The target is small ribosomal subunit protein bS6 from Sulfurovum.

Target sequence: MNCYETLFVTQPTLTPEETKAQIQKILDVIVAQNGEILVVDDMGTRKLAYEVRKHKRGYYTVVYYKAQGGVIAEIERNLRINENIIKFLSVKYTNQKEVAHFNNLVASVGKKRETPKETPVAQEESPAETTVNVEDTSTPEEQA

Starting nanobody, numbered sequentially along its chain: EVQLVESGGGLVQAGGSLRLSCVASGIIDSGDLHAWYRQPPGNERDWVATIYSKNSGYADSVKGRFTVSRDNAKNTLYLQMNSLEPEDTATYYCWDNDNNIWGQGTLVTVSS

Here is the predicted structure of the unmutated complex.
Amino acid sequence: MNCYETLFVTQPTLTPEETKAQIQKILDVIVAQNGEILVVDDMGTRKLAYEVRKHKRGYYTVVYYKAQGGVIAEIERNLRINENIIKFLSVKYTNQKEVAHFNNLVASVGKKRETPKETPVAQEESPAETTVNVEDTSTPEEQA
Amino acid sequence: EVQLVESGGGLVQAGGSLRLSCVASGIIDSGDLHAWYRQPPGNERDWVATIYSKNSGYADSVKGRFTVSRDNAKNTLYLQMNSLEPEDTATYYCWDNDNNIWGQGTLVTVSS
Repeated sequence: MNCYETLFVTQPTLTPEETKAQIQKILDVIVAQNGEILVVDDMGTRKLAYEVRKHKRGYYTVVYYKAQGGVIAEIERNLRINENIIKFLSVKYTNQKEVAHFNNLVASVGKKRETPKETPVAQEESPAETTVNVEDTSTPEEQA
Repeated sequence: EVQLVESGGGLVQAGGSLRLSCVASGIIDSGDLHAWYRQPPGNERDWVATIYSKNSGYADSVKGRFTVSRDNAKNTLYLQMNSLEPEDTATYYCWDNDNNIWGQGTLVTVSS
């Protein structure tokens, strides 16, 4: 089985209940294909780097899972035909360094703080990493 | 305001078994995603197991030894841990993925 990360963006006009139903729909596809769900990173409503289908915001969800290689095509087919999904992107993690990074991402989901404190003792330098956004500059893999 | 409370941790000899419980203060839906994480002393928290609907997934280090389950009638998530090894020593946390809510943890110590 391979390690996968799939980001999908749901239109922001859905209710929280409708949004959860969309997320569950994708999780159920993974389960139906004998995938193993690890965690979901529910990132919430965020600004898009550019307008997509007249939306300037979207509800971002990342699913971390393991699956056989052919499963990703079925998952993406379900995302593509779903009118409530305005964008998606999948990443496959294959070599040992990539899998280690994947495992770290899975371990980090849901942490309120991943370090004891971000401020070092004595505060020599301010932590200035305030703008980490997923930037989706084009159709993921659709092309053309 | 949902709260999660883990219990069932303790001291056990290598090769032994423990069952951890995680009781939710609210109703658990079968469509909810819950996970167990663990944090060994002096190390970062790591993923152990996930349950979603009837599907479960496990970290390679625990697969075959640990089983996650859920009793929706009791609003309780379980982690059955068999064939425990000293490397399994950690504080175990229950996580409600949907609401991003963590329990306070329960300590498991496996003596050699």

All structures and effects on binding described here were computed, and none was measured in a laboratory.

## Trial 1: positions 31 and 33

Two swaps in the binder's CDR1, G to S at position 31 and L to K at position 33, were predicted to be severely damaging. The variant could not be placed reliably on the target. Originally, G31 made a backbone hydrogen bond to target Q24, and L33 grazed target L27, I37, L38 and V40. Lysine may suit that hydrophobic patch poorly, but neither swap was isolated. The starting design remained the incumbent, the best so far.

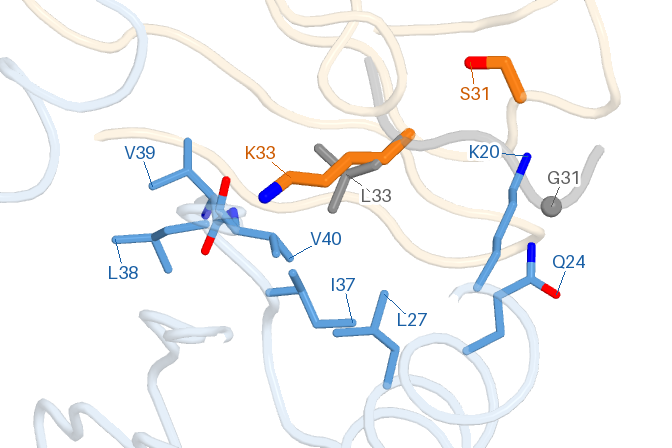
The swaps at 31 and 33 on the earlier pose near target Q24, L27 and I37, with old side chains gray, new ones orange and target residues blue. Here and below, any dashes link polar atoms that lie close in one sampled model; the discussion ignores those that don't recur across predictions.

## Trial 2: position 31

With G to A at position 31 alone, predicted affinity decreased. The hydrogen bond to target Q24 gave way to a faint contact, although binder N55 gained a bond to the backbone of target I37. The loop may need a backbone shape that glycine adopts most easily.

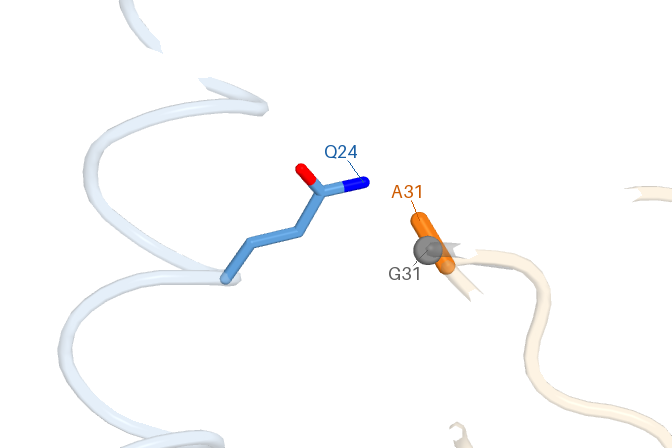
G to A at position 31, beside target Q24.

## Trial 3: positions 31 and 50

Pairing G to N at position 31 with T to W at position 50, in CDR2, sharply decreased predicted affinity. No dependable binding arrangement emerged. Binder T50 had rested against target I37 and L38, hydrogen-bonding to the L38 backbone. Tryptophan might be too bulky there, though losing the glycine could also be responsible.

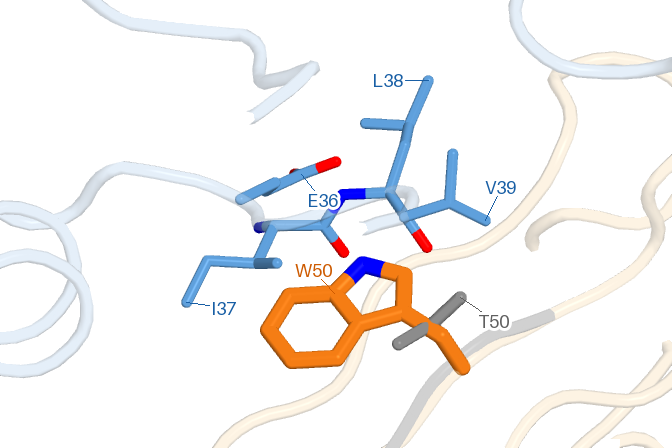
T to W at position 50, overlaid on the earlier pose near target I37 and L38.

## Trial 4: position 33

L to V at position 33 was predicted to be advantageous and gave a new incumbent. Valine still brushed target L27, I37 and V40, but no longer L38. Elsewhere, binder D29 gained a salt bridge to target K20, binder Y37 bonded to the target G110 backbone, and binder E44 met target K111. A smaller hydrophobic side chain may have let the whole nanobody settle better.

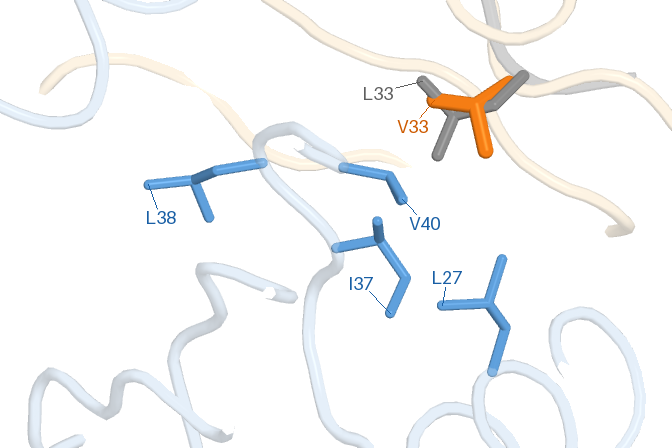
L to V at position 33, with target L27, I37, L38 and V40.

## Trial 5: position 57

Predicted affinity increased with G to A at position 57, in CDR2, and the swap was kept. Glycine had only skimmed target E36 and I37, whereas alanine packed against E36. The added methyl group plausibly filled a small gap, outweighing a lost hydrogen bond between binder W47 and the target L38 backbone.

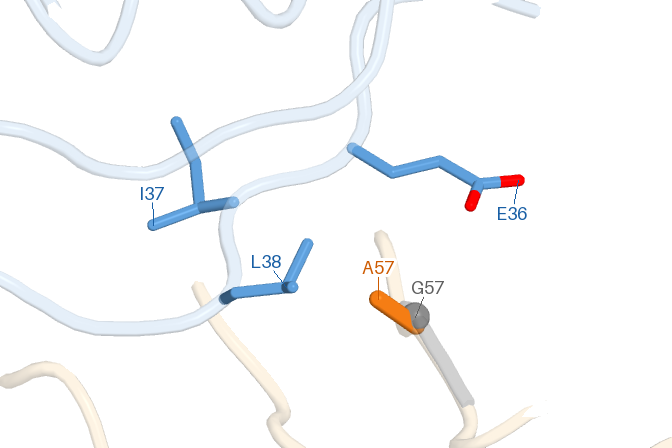
G to A at position 57, with target E36, I37 and L38.

## Trial 6: positions 55 and 56

The CDR2 swaps N to R at position 55 and S to G at position 56 were predicted to be tolerated, without gain. Arginine retained asparagine's packing against target V31 and added a hydrogen bond to its backbone. Position 56 lay only loosely against target E36 in both designs. The incumbent stood.

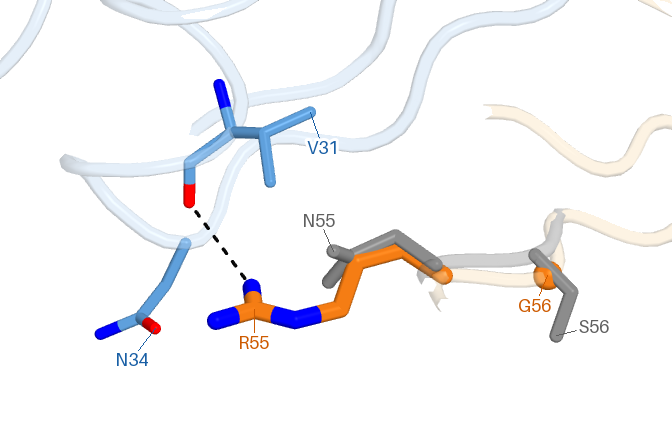
The swaps at 55 and 56, near target V31 and N34.

## Trial 7: positions 55 and 98

When N to R at position 55 came with D to T at position 98, in CDR3, predicted affinity increased. Both entered the incumbent. Beyond target V31, arginine now packed against N34, bonded to the N34 and G35 backbones and formed a salt bridge with E36. Threonine replaced a salt bridge to target K20 with packing.

Binder W47 regained its bond to target L38, and binder W102 engaged target R113 and E114, while binder Y37 left target V39. Neither swap was tested alone, so the credit belongs to the pair.

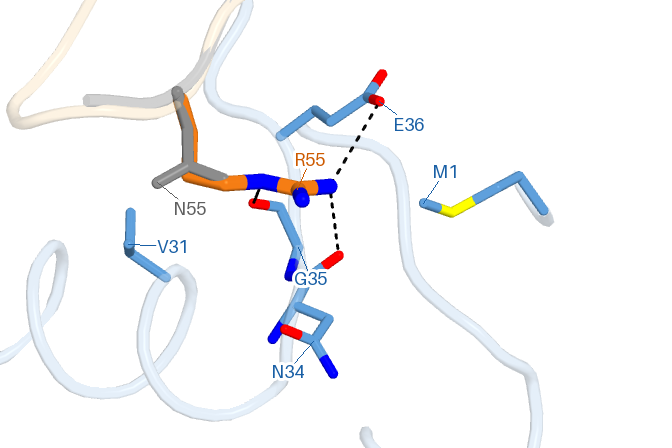
N to R at position 55 near target V31, N34, G35 and E36, with the old binder laid onto the new pose.

## Trial 8: positions 32 and 50

D to V at position 32, in CDR1, together with T to E at position 50, was predicted to be highly damaging. The model found no convincing complex. Valine could not sustain the salt bridge from binder D32 to target K20, and glutamate would bring a charge against hydrophobic target I37 and L38. Either could have contributed.

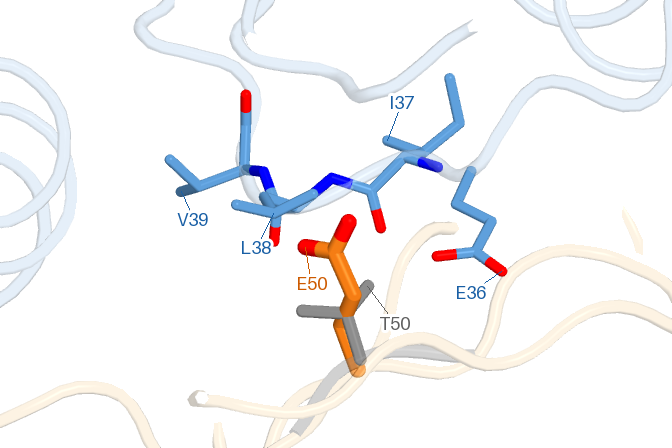
T to E at position 50, overlaid on the earlier pose beside target E36 through V39.

## Trial 9: position 32

D to E at position 32 left predicted affinity about level, and the incumbent stayed. Despite keeping the charge, glutamate lost the salt bridge to target K20 and made no stable contact. That bridge appeared dispensable, perhaps because water competes well for surface charges.

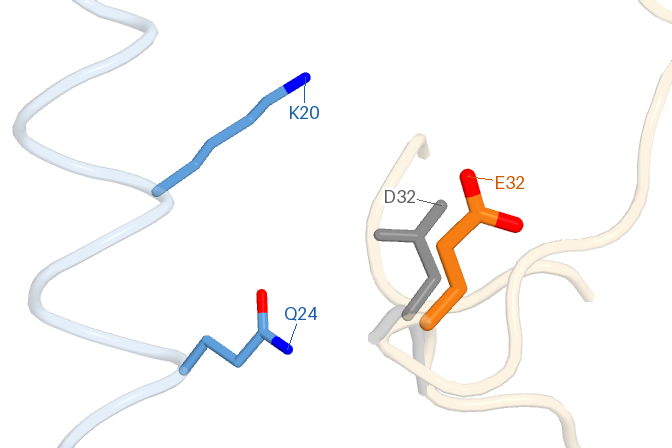
D to E at position 32, near target K20 and Q24.

## Trial 10: positions 29 and 32

Two CDR1 swaps, D to T at position 29 and D to N at position 32, were predicted to be tolerated but were not kept. Binder D29's by now faint contact with target K20 vanished, as did the D32 salt bridge. Binder G31, W47 and W102 also lost hydrogen bonds. These losses do not explain the level result, which suggests that alanine's cost at position 31 involved more than one missing bond.

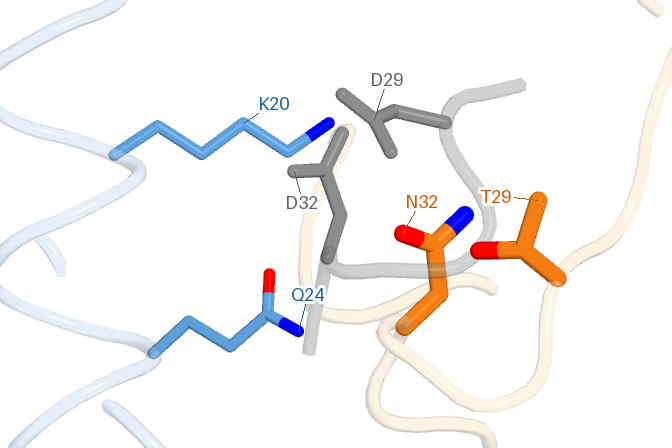
The swaps at 29 and 32, near target K20 and Q24.

## Trial 11: positions 52 and 55

Predicted affinity decreased with Y to W at position 52 and R to K at position 55, both in CDR2. Tyrosine had packed against target L27, V31 and I37 while hydrogen-bonding to D28 and the Q24 backbone. Tryptophan still lay against the target helix but lost both bonds and the I37 contact. Lysine retained only target V31, and binder A57 lost packing it had acquired on target L38. The missing tyrosine hydroxyl is a plausible but unproven cause.

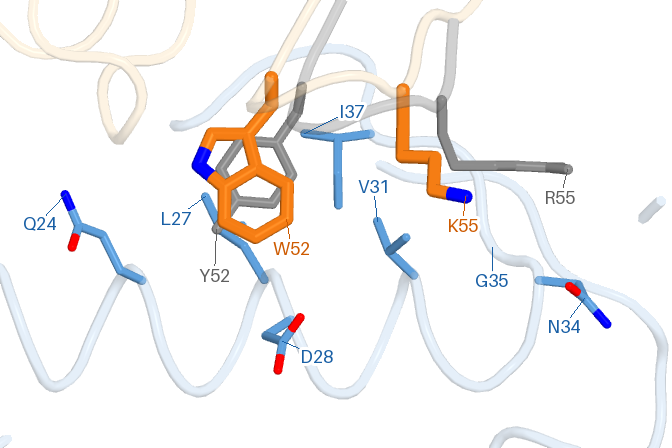
The swaps at 52 and 55, with target Q24, L27, D28, V31 and I37.

## Trial 12: position 55

R to S at position 55 was predicted to be tolerated, leaving the incumbent in place. Serine preserved the packing on target V31 and the bond to the G35 backbone. Arginine's extra contacts with target N34 and E36 therefore seemed to add little.

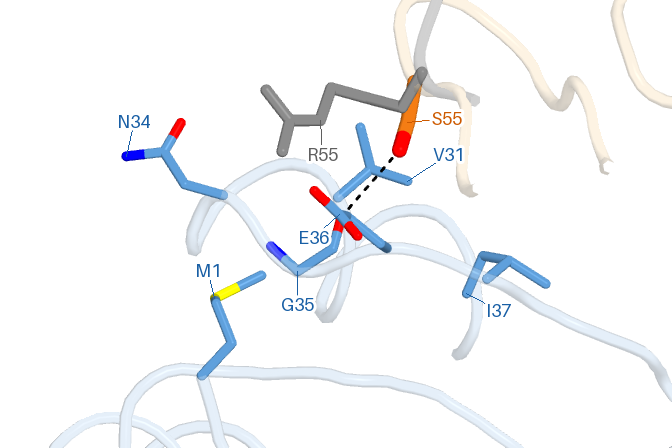
R to S at position 55, with target V31, N34, G35 and E36.

## Trial 13: positions 52 and 97

Y to F at position 52 plus N to F at position 97, in CDR3, caused a large decrease in predicted affinity. No trustworthy placement was found. Phenylalanine lacks the hydroxyl that let binder Y52 bond to the target helix. It is also bulkier and less polar than binder N97, which had packed against target V40 and bonded to its backbone. The two effects could not be separated.

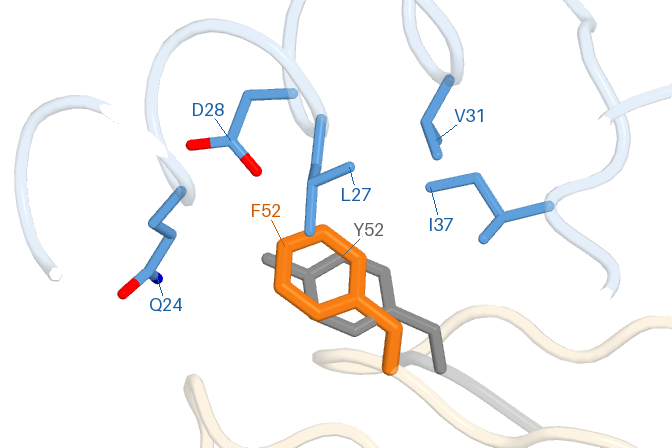
Y to F at position 52, with target Q24, L27, D28, V31 and I37.

## Trial 14: positions 50 and 56

For T to G at position 50 with S to G at position 56, predicted affinity held steady, and the incumbent remained. G50 only grazed target I37 and L38, without threonine's hydrogen bond, and position 56 stayed marginal. Binder R55 shifted from target V31 and G35 toward E36, while binder Y37 replaced W95 against target V39. Position 50 may cope with an empty space better than with bulk or charge.

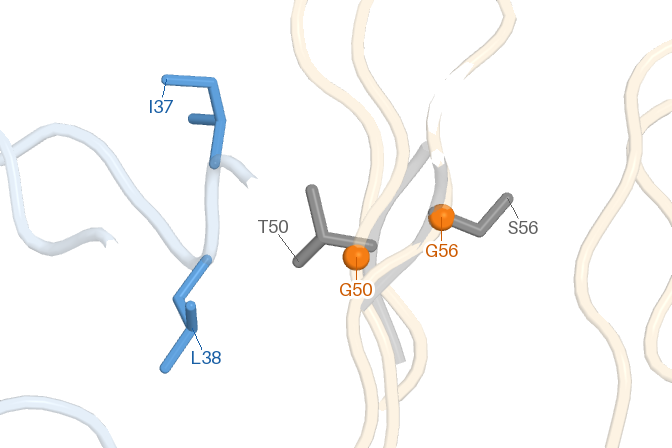
The swaps at 50 and 56, beside target I37 and L38.

## Trial 15: position 55

R to I at position 55 was predicted to be tolerated and did not displace the incumbent. Isoleucine packed against target V31 and E36 without arginine's polar bonds. Binder R45 also lost target E114, and binder W95 lost target R113. Position 55 appeared to need neither charge nor hydrogen bonding.

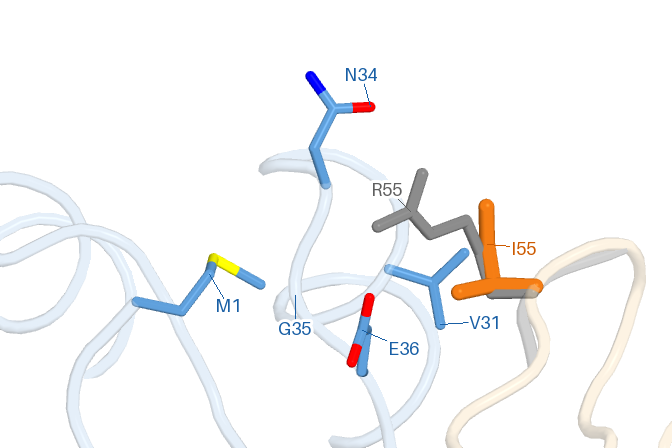
R to I at position 55, near target V31 and E36.

## Trial 16: position 97

N to Y at position 97 was predicted to be damaging. Tyrosine still packed against target V40 and added packing and a hydrogen bond with D42, but gave up the bond to the V40 backbone. Binder Y37 gained target V39, while binder D32 and R45 lost their salt bridges. Since both bridges had been lost before without penalty, the backbone bond or the ring's bulk is the likelier explanation.

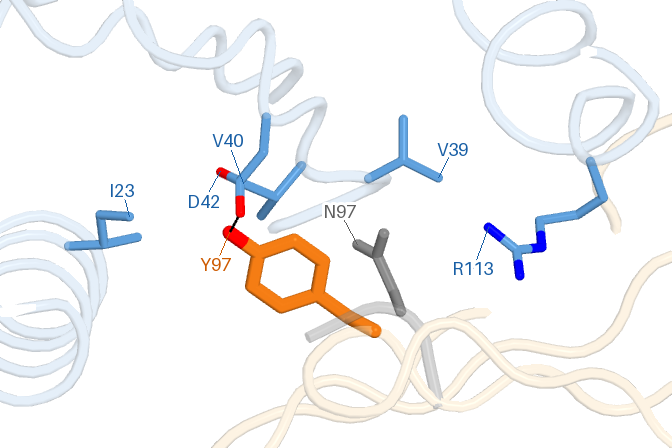
N to Y at position 97, with target V39, V40 and D42.

## What the predictions favor

The best design overall came from trial 7 and was predicted to bind far better than the start, with a confidently modelled interface. It carried L to V at position 33, N to R at 55, G to A at 57 and D to T at 98.

Final sequence: EVQLVESGGGLVQAGGSLRLSCVASGIIDSGDVHAWYRQPPGNERDWVATIYSKRSAYADSVKGRFTVSRDNAKNTLYLQMNSLEPEDTATYYCWDNTNNIWGQGTLVTVSS

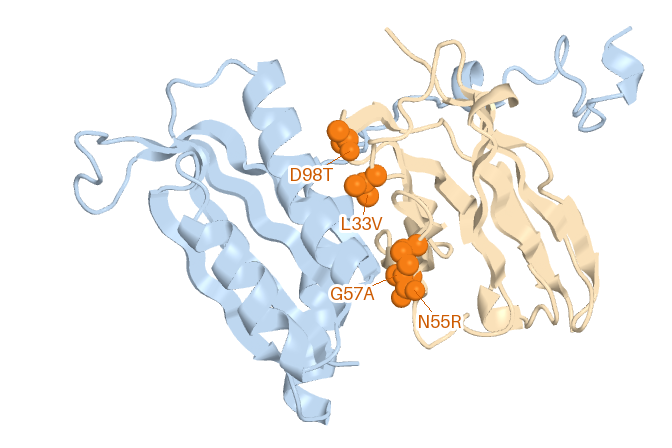
The final complex, with the target pale blue, the binder pale orange and the changed side chains as orange spheres.

The modelled interface centered on the target strand from I37 to V40 and the helix bearing Q24, L27, D28 and V31. Binder Y37, W47, W95 and W102, none of them varied, supplied aromatic contacts across that strand and the target stretch from V106 to E114.

On the binder, the predictions favor glycine at 31, a compact hydrophobic valine at 33, alanine at 57, and asparagine at 97 to bond with the target backbone. They also lean toward tyrosine at 52, combining ring packing with hydrogen bonds, and a small uncharged residue at 50, though both were varied only in pairs. T98 was favored alongside R55, yet position 55 also accepted serine and isoleucine, and the charges at 29 and 32 appeared optional.

The predictions argue against a side chain at 31 or an aromatic ring at 97 and, less certainly, against bulk or charge at 33 and 50 or replacing Y52.